# Nanobody substitutions against an Amanita muscaria DRBM domain-containing protein

The target is a DRBM domain-containing protein from Amanita muscaria.

Target sequence: MSTVGQPPISTAAPKVLLNNRCKGRANIEYETSKRGLDHQPTYTCAVQINGTTWGTGSGASKKDAENAAAAAAVKHGDERGAFNAF

Starting nanobody (VHH), numbered sequentially along the chain: DVQLQESGGGSVQAGGSLTLSCTASGLNFSLSIMGWYRQAPGKERELIATILPNGGAAYKDSVQGRFIITRDNTGDNTKSTVTLQMNRLKPEDTAVYYCNTLNAATGAETWGQGTRVTVSS

Modelled complex:
Amino acid sequence: MSTVGQPPISTAAPKVLLNNRCKGRANIEYETSKRGLDHQPTYTCAVQINGTTWGTGSGASKKDAENAAAAAAVKHGDERGAFNAF
Amino acid sequence: DVQLQESGGGSVQAGGSLTLSCTASGLNFSLSIMGWYRQAPGKERELIATILPNGGAAYKDSVQGRFIITRDNTGDNTKSTVTLQMNRLKPEDTAVYYCNTLNAATGAETWGQGTRVTVSS
């Protein structure tokens, strides 16, 4: 089973990937807001790790915005070795 | 907007020490991830040290144990000073050293202008 019964860690599951990078060492919080017209809303999300924003994203739903923010946070954390500095 | 000012570069004999400083200013900079990179002649720029807002640090293997990154937690939330103490310097440490931060709200990186370190044998 990939990752022992978990979904693939690739681009399809960015919140799971972020959680795995931070597991046991940091608090992850998603701050999501809505803007625009109710029939065409845009959601934006900032993901905070121990109170620091590591990534942001947007989308047509809360899920899409949170996934985009998580993907950005994983990218930024990996590029900087930041997950090794907890 | 975000501004970075680097200082402390210079020439030193092998075995010596230097301290680099980076002053970062802008919104919530005390909450930002900060790092030091270096670029030796003819080589790609490489990340050598990272520091989190809480002071947690990570290092590239080639500098682990010789370089110490620290963060000044005094002052307001719009400023941060990050220091790189470089000990037991080797000629292979000769490079331009860059301070960098990530603006997590926009995904944009901010780079300093670089400070030159020359280590002679």

Every structure and binding outcome here is a computed prediction rather than a measurement.

## 1. A58G and L102V

In this binder, A58G with L102V sharply reduces predicted binding. A58 in CDR2 rests against target N84 and A85, and L102 in CDR3 against target H76. Both substitutions remove nonpolar surface, which may loosen the fit, but the mutant cannot be placed reliably and neither can be blamed alone.

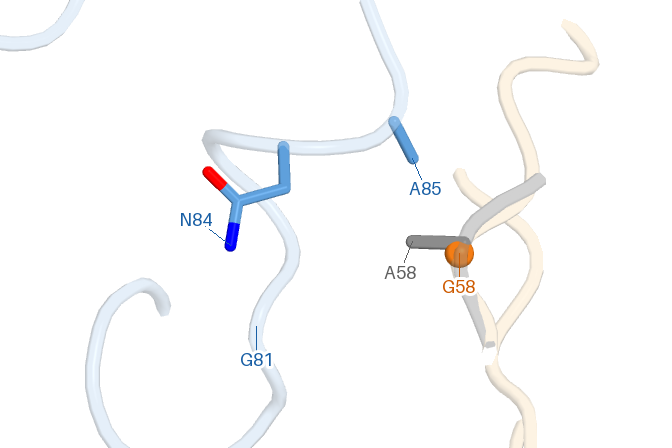
A58G laid onto the earlier pose near target G81, N84 and A85, with the old side chain gray, the new one orange and target residues blue. Throughout, dashed lines are the polar contacts of just the one model drawn; the text goes by what most predictions agree on, which may be fewer bonds.

## 2. G56D and A58P

Edited by G56D and A58P, the binder is predicted to bind far less strongly. In CDR2, G56 only grazes target A85, while A58 lies against N84 and A85. Losing glycine and gaining proline could both strain the backbone, though there is no dependable model to check.

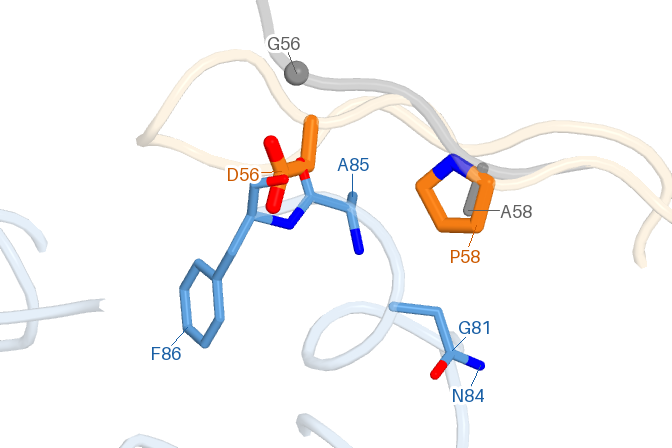
G56D and A58P laid onto the earlier pose near target G81, N84, A85 and F86.

## 3. L52F and P53V

L52F with P53V is likely to be highly detrimental to binding relative to the incumbent. Binder L52 sits against target W54, A85 and F86, and binder P53 against target T52. The mutant's placement is uncertain; a ring may crowd the leucine's site, or CDR2 may need the proline's rigidity.

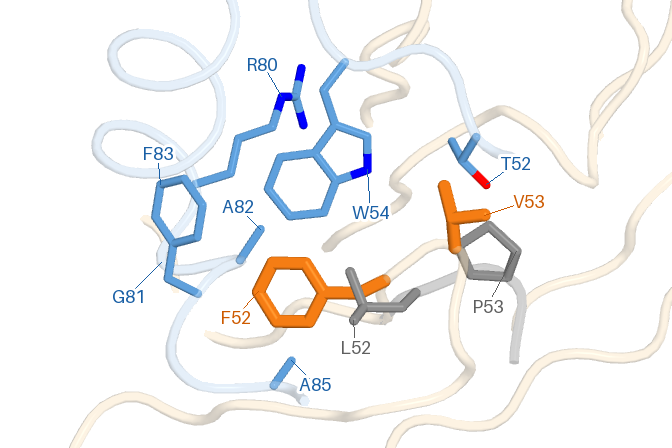
L52F and P53V laid onto the earlier pose near target T52, W54, A82 and A85.

## 4. I33F and L52F

Given I33F and L52F, the mutant is expected to fall far short of the incumbent. I33 in CDR1 and L52 in CDR2 both lean on target W54. Two new rings might compete for room there, although no trustworthy complex emerges to show it.

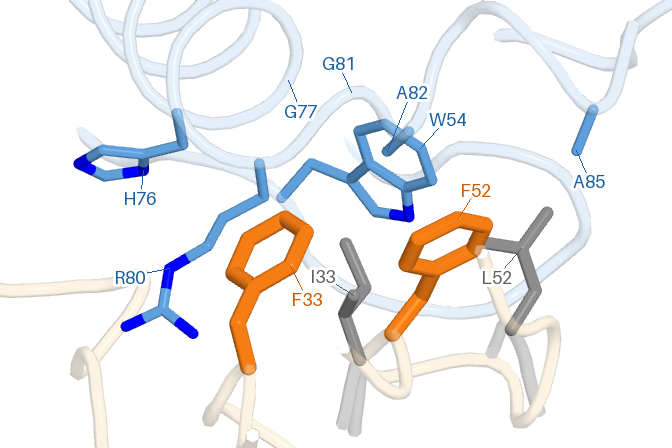
I33F and L52F near target W54, H76, R80 and A82.

## 5. G56R and A105H

With G56R and A105H, predicted affinity is greatly diminished. Both positions are peripheral: binder G56 brushes target A85, and A105 in CDR3 brushes target T53 and T56. The mutant has no reliable placement, and such light contacts do not explain the loss.

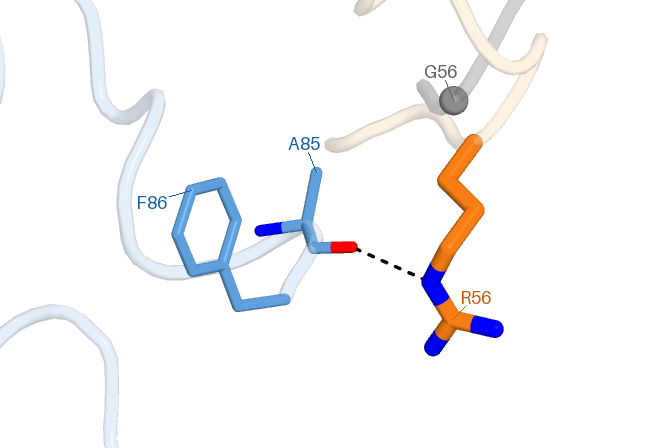
G56R near target A85 and F86.

## 6. G56A and A104V

In this binder, G56A with A104V boosts predicted binding. Binder A56 makes no lasting contact. In CDR3, V104 keeps the alanine's contacts with target strand residues T53 and W54 and also reaches H76 on the helix. A branched nonpolar group bridging strand and helix is the likelier source of the gain, though it is not tested alone.

The interface also shifts. Binder L31 now meets target T53, I33 trades target W54 for R80, and framework Y37 hydrogen-bonds to R80. Binder T50 and L52 lose target A82 and A85, respectively. Both substitutions carry forward.

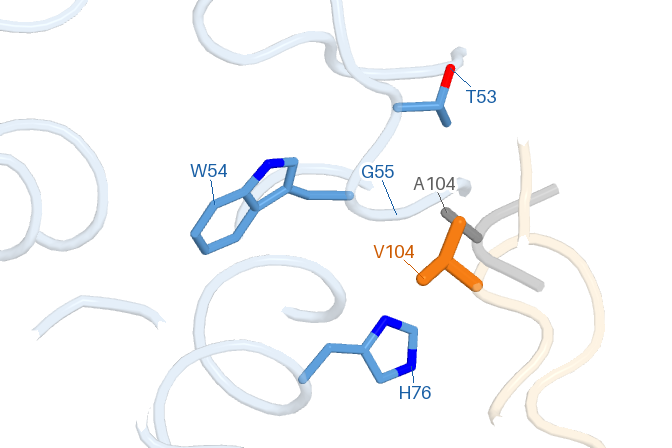
A104V near target T53, W54, G55 and H76.

## 7. T50Q and L102W

If the incumbent takes T50Q and L102W, it is predicted to bind much less strongly. T50 in CDR2 lies against target R80 and hydrogen-bonds to its backbone, while binder L102 contacts H76 and R80. Larger side chains may overfill this region, but the mutant's position is unresolved.

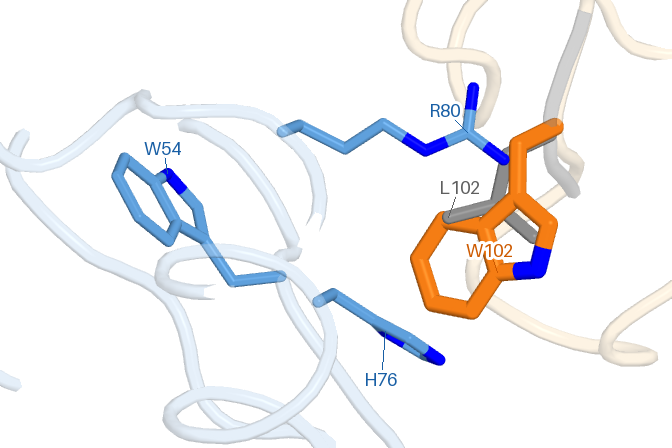
L102W laid onto the earlier pose near target W54, H76 and R80.

## 8. G107S and A108K

G107S with A108K is likely beneficial for binding relative to the incumbent. Neither CDR3 position has a persistent contact beforehand. Binder S107 now hydrogen-bonds to target H76, while K108 stays uninvolved, so the hydroxyl is the more plausible contributor. This mutant becomes the incumbent.

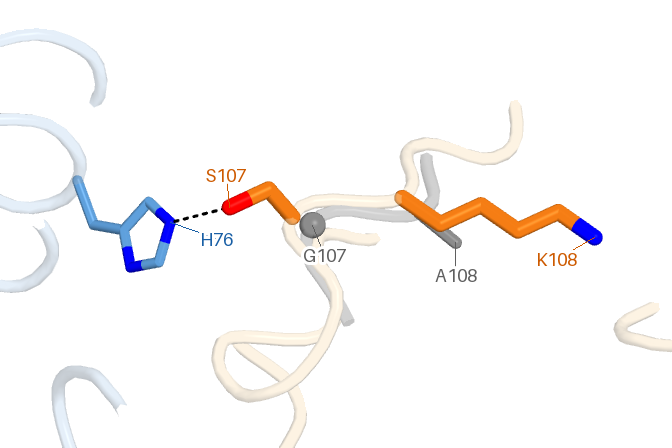
G107S and A108K near target H76.

## 9. L31H and N54H

Given L31H and N54H, the mutant is expected to bind far more weakly than the incumbent. In CDR1, H31 keeps the leucine's contact with target T53 and adds a hydrogen bond to its backbone. In CDR2, H54 loses the asparagine's hydrogen bond to target T52 and merely skims it. That loss may matter, as may replacing a nonpolar leucine with a polar ring.

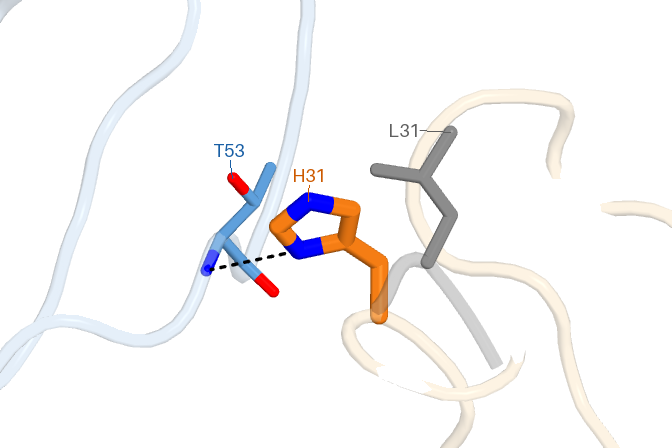
L31H beside target T53.

## 10. V104A and A105S

Predicted affinity drops steeply with V104A and A105S. Binder S105 preserves the backbone hydrogen bond to target T56, but A104 no longer reaches target H76. Binder I33 regains target W54, while L31 loses its packing against T53 and T50 its packing against R80. This partly reverses mutant 6 and supports a role for the valine.

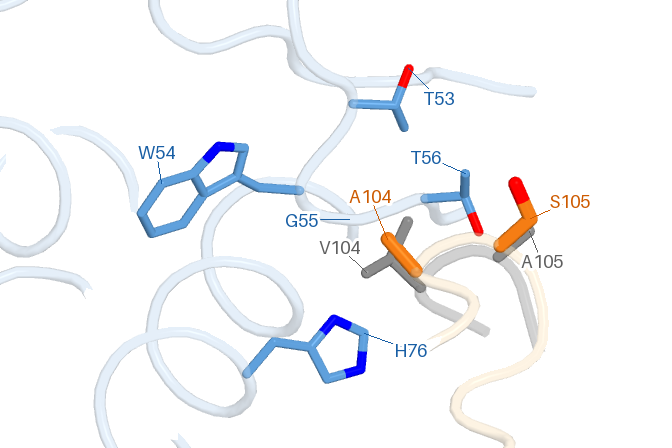
V104A and A105S near target T53, W54, T56 and H76.

## 11. T50Q and A57I

In this binder, T50Q with A57I greatly reduces predicted binding, and no convincing complex forms. Binder T50 engages target R80, whereas A57 in CDR2 only brushes A85. T50Q is shared with mutant 7, which suggests, without isolating it, that glutamine is too long here.

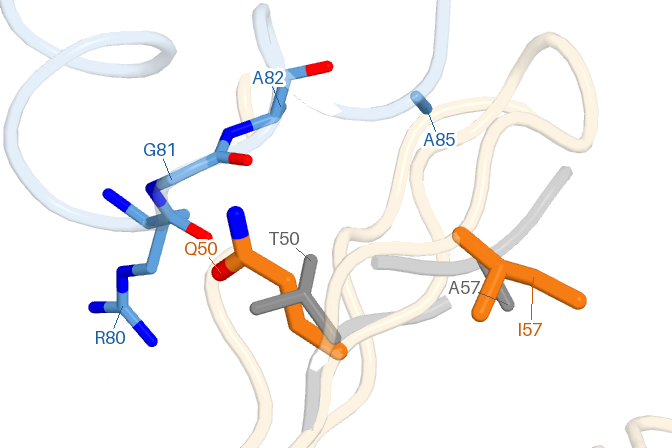
T50Q and A57I laid onto the earlier pose near target R80, G81, A82 and A85.

## 12. L102V and S107R

Edited by L102V and S107R, the binder should, by prediction, bind far less strongly. Valine may not span target H76 and R80 as L102 does, and arginine replaces the serine bonded to H76 with a positive charge near target K75. Both explanations are tentative because the mutant cannot be positioned reliably.

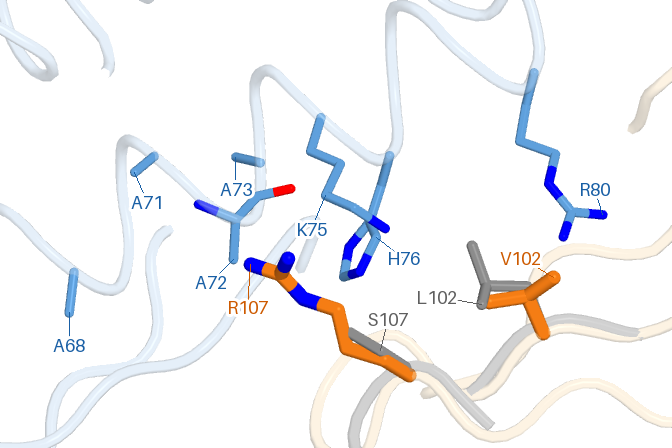
L102V and S107R laid onto the earlier pose near target K75, H76 and R80.

## 13. F29Y and V104L

F29Y with V104L is likely detrimental to binding. CDR1 position 29 makes no sustained contact with either side chain, and binder L104 meets target T53, W54 and H76 just as valine does. The contacts leave the decline unexplained.

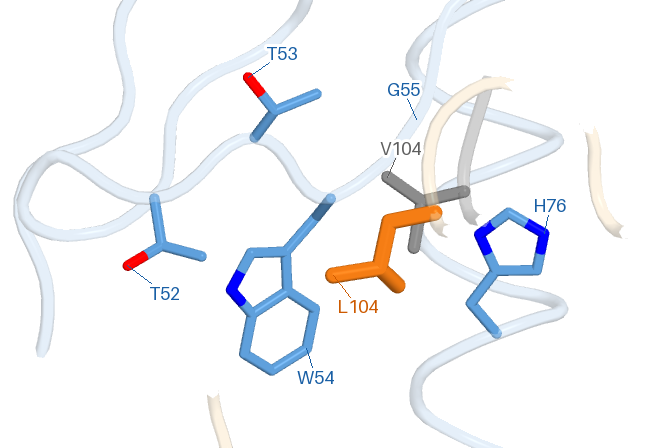
V104L near target T52, T53, W54 and H76.

## 14. S30K and V104L

Given S30K and V104L, the mutant is expected to fall short of the incumbent. K30 in CDR1 gains only a glancing contact with target T52, and L104 again keeps the valine's partners. Since both leucine mutants decline, I suspect valine's compact shape fits better.

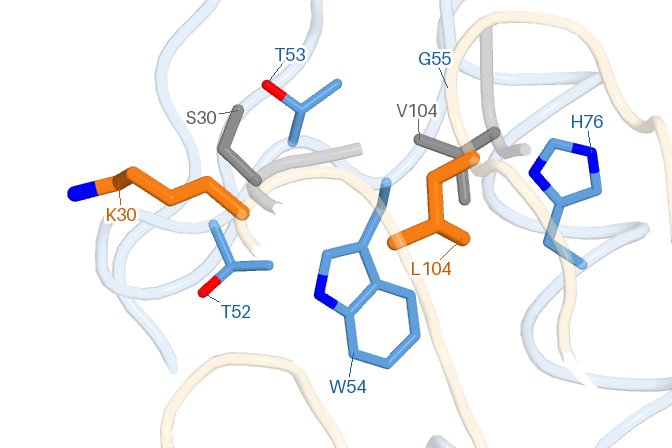
S30K and V104L near target T52, T53, W54 and H76.

## 15. I33W and S107E

With I33W and S107E, predicted affinity improves over the incumbent. Where binder I33 contacts only target R80, W33 lies against W54, H76, G77, R80 and A82 and hydrogen-bonds to the backbone of T53. The indole offers both a broad face and an NH donor, apparently suiting the space between strand and helix.

Binder E107 keeps the hydrogen bond to target H76, packs against that residue and adds a salt bridge to K75. Binder L52 also picks up target T52. Either substitution could drive the gain, and both carry forward.

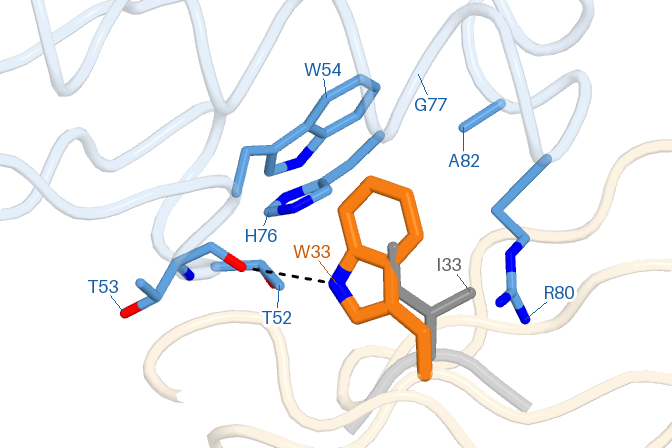
I33W near target T53, W54, H76, G77, R80 and A82.

## 16. A58I and V104N

In this binder, A58I with V104N markedly reduces predicted binding. Binder I58 presses on target A82, where alanine lightly touches G81, A82, N84 and A85. Binder N104 still contacts target W54 and H76 and hydrogen-bonds to H76 and the T53 backbone, while L52 loses target T52. The new bonds may not repay the cost of burying an amide, or the isoleucine may be too bulky.

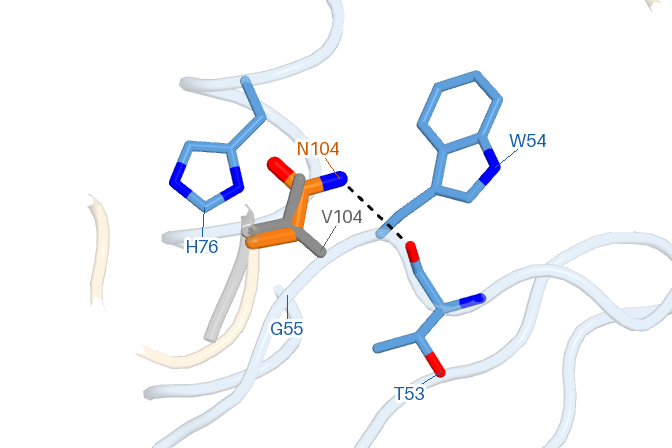
V104N near target T53, W54, G55 and H76.

## 17. T50S and N54Q

Carrying T50S and N54Q, the binder is predicted to bind about as strongly. Binder S50 loses the packing against target R80 but keeps the hydrogen bond to its backbone, so the hydroxyl seems to matter more than the methyl. Binder Q54 bonds to the target G51 backbone instead of T52, apparently a fair exchange. The incumbent stays.

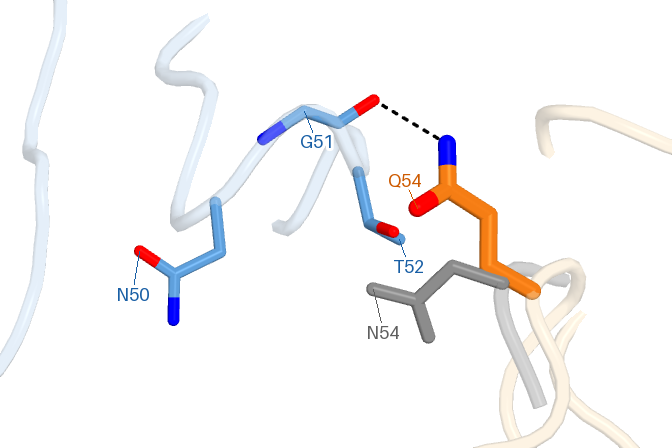
N54Q near target N50, G51 and T52.

## 18. Y59I and A105N

Y59I with A105N is likely neutral for binding. In CDR2, I59 gives up the tyrosine's faint contact with target N84. Binder N105 hydrogen-bonds to target T56 and lies against it, where alanine bonds through the backbone. These edge positions seem tolerant, and neither substitution is kept.

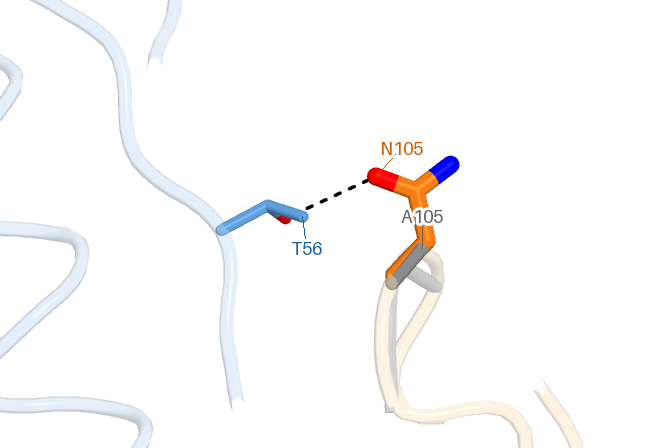
A105N beside target T56.

## 19. A57M and V104T

Given A57M and V104T, the mutant is expected to bind less well than the incumbent. Binder M57 grazes target A85, as alanine does. Binder T104 keeps target W54 and hydrogen-bonds to the T53 backbone, but loses H76. Threonine is shaped like valine, so its polarity is the probable liability.

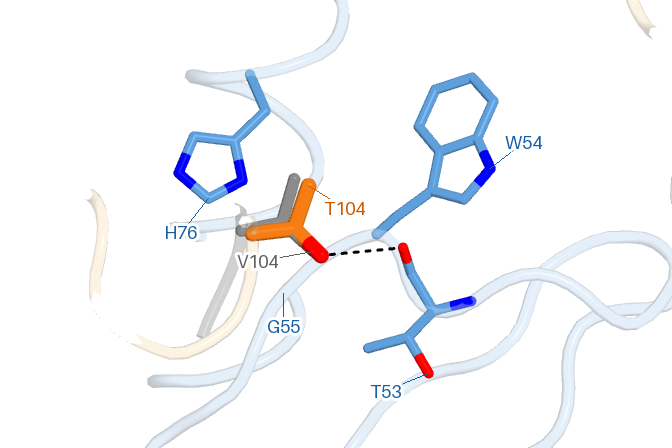
V104T near target T53, W54, G55 and H76.

## The final design and what the target favors

The best design is mutant 15, carrying I33W, G56A, A104V, G107E and A108K. It is predicted to bind far better than the starting nanobody, with a confidently modelled interface.

Final sequence: DVQLQESGGGSVQAGGSLTLSCTASGLNFSLSWMGWYRQAPGKERELIATILPNGAAAYKDSVQGRFIITRDNTGDNTKSTVTLQMNRLKPEDTAVYYCNTLNVATEKETWGQGTRVTVSS

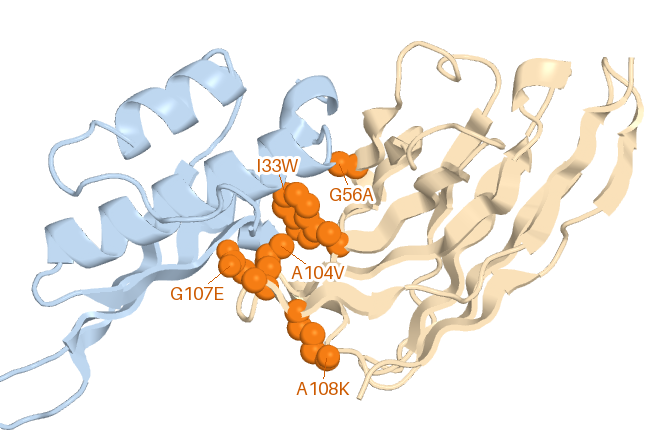
The final complex, with the target pale blue, the binder pale orange and side chains that differ from the start as orange spheres.

The predictions favor a binder that bridges the target's T52–T56 strand and the helix bearing K75, H76 and R80. Tryptophan at binder position 33 and valine at 104 each touch both. Position 104 appears to want a compact nonpolar branch: mutants with alanine, leucine, asparagine or threonine all fare worse, although each carries a second substitution.

Target R80 is held by hydrogen bonds from binder Y37, N100 and a small hydroxyl residue at 50, a salt bridge from E109, and packing from L47 and L102. Beside target K75 and H76, the models favor glutamate at binder position 107. Along the strand, binder L31, L52 and P53 supply nonpolar contact, while an amide at 54 and the backbone at 105 supply hydrogen bonds.

On the evidence of paired substitutions, the predictions argue against glutamine at binder position 50, phenylalanine at 52, arginine at 107, and replacing A58 or L102. They also give no reason to trade a snug nonpolar contact for an extra hydrogen bond.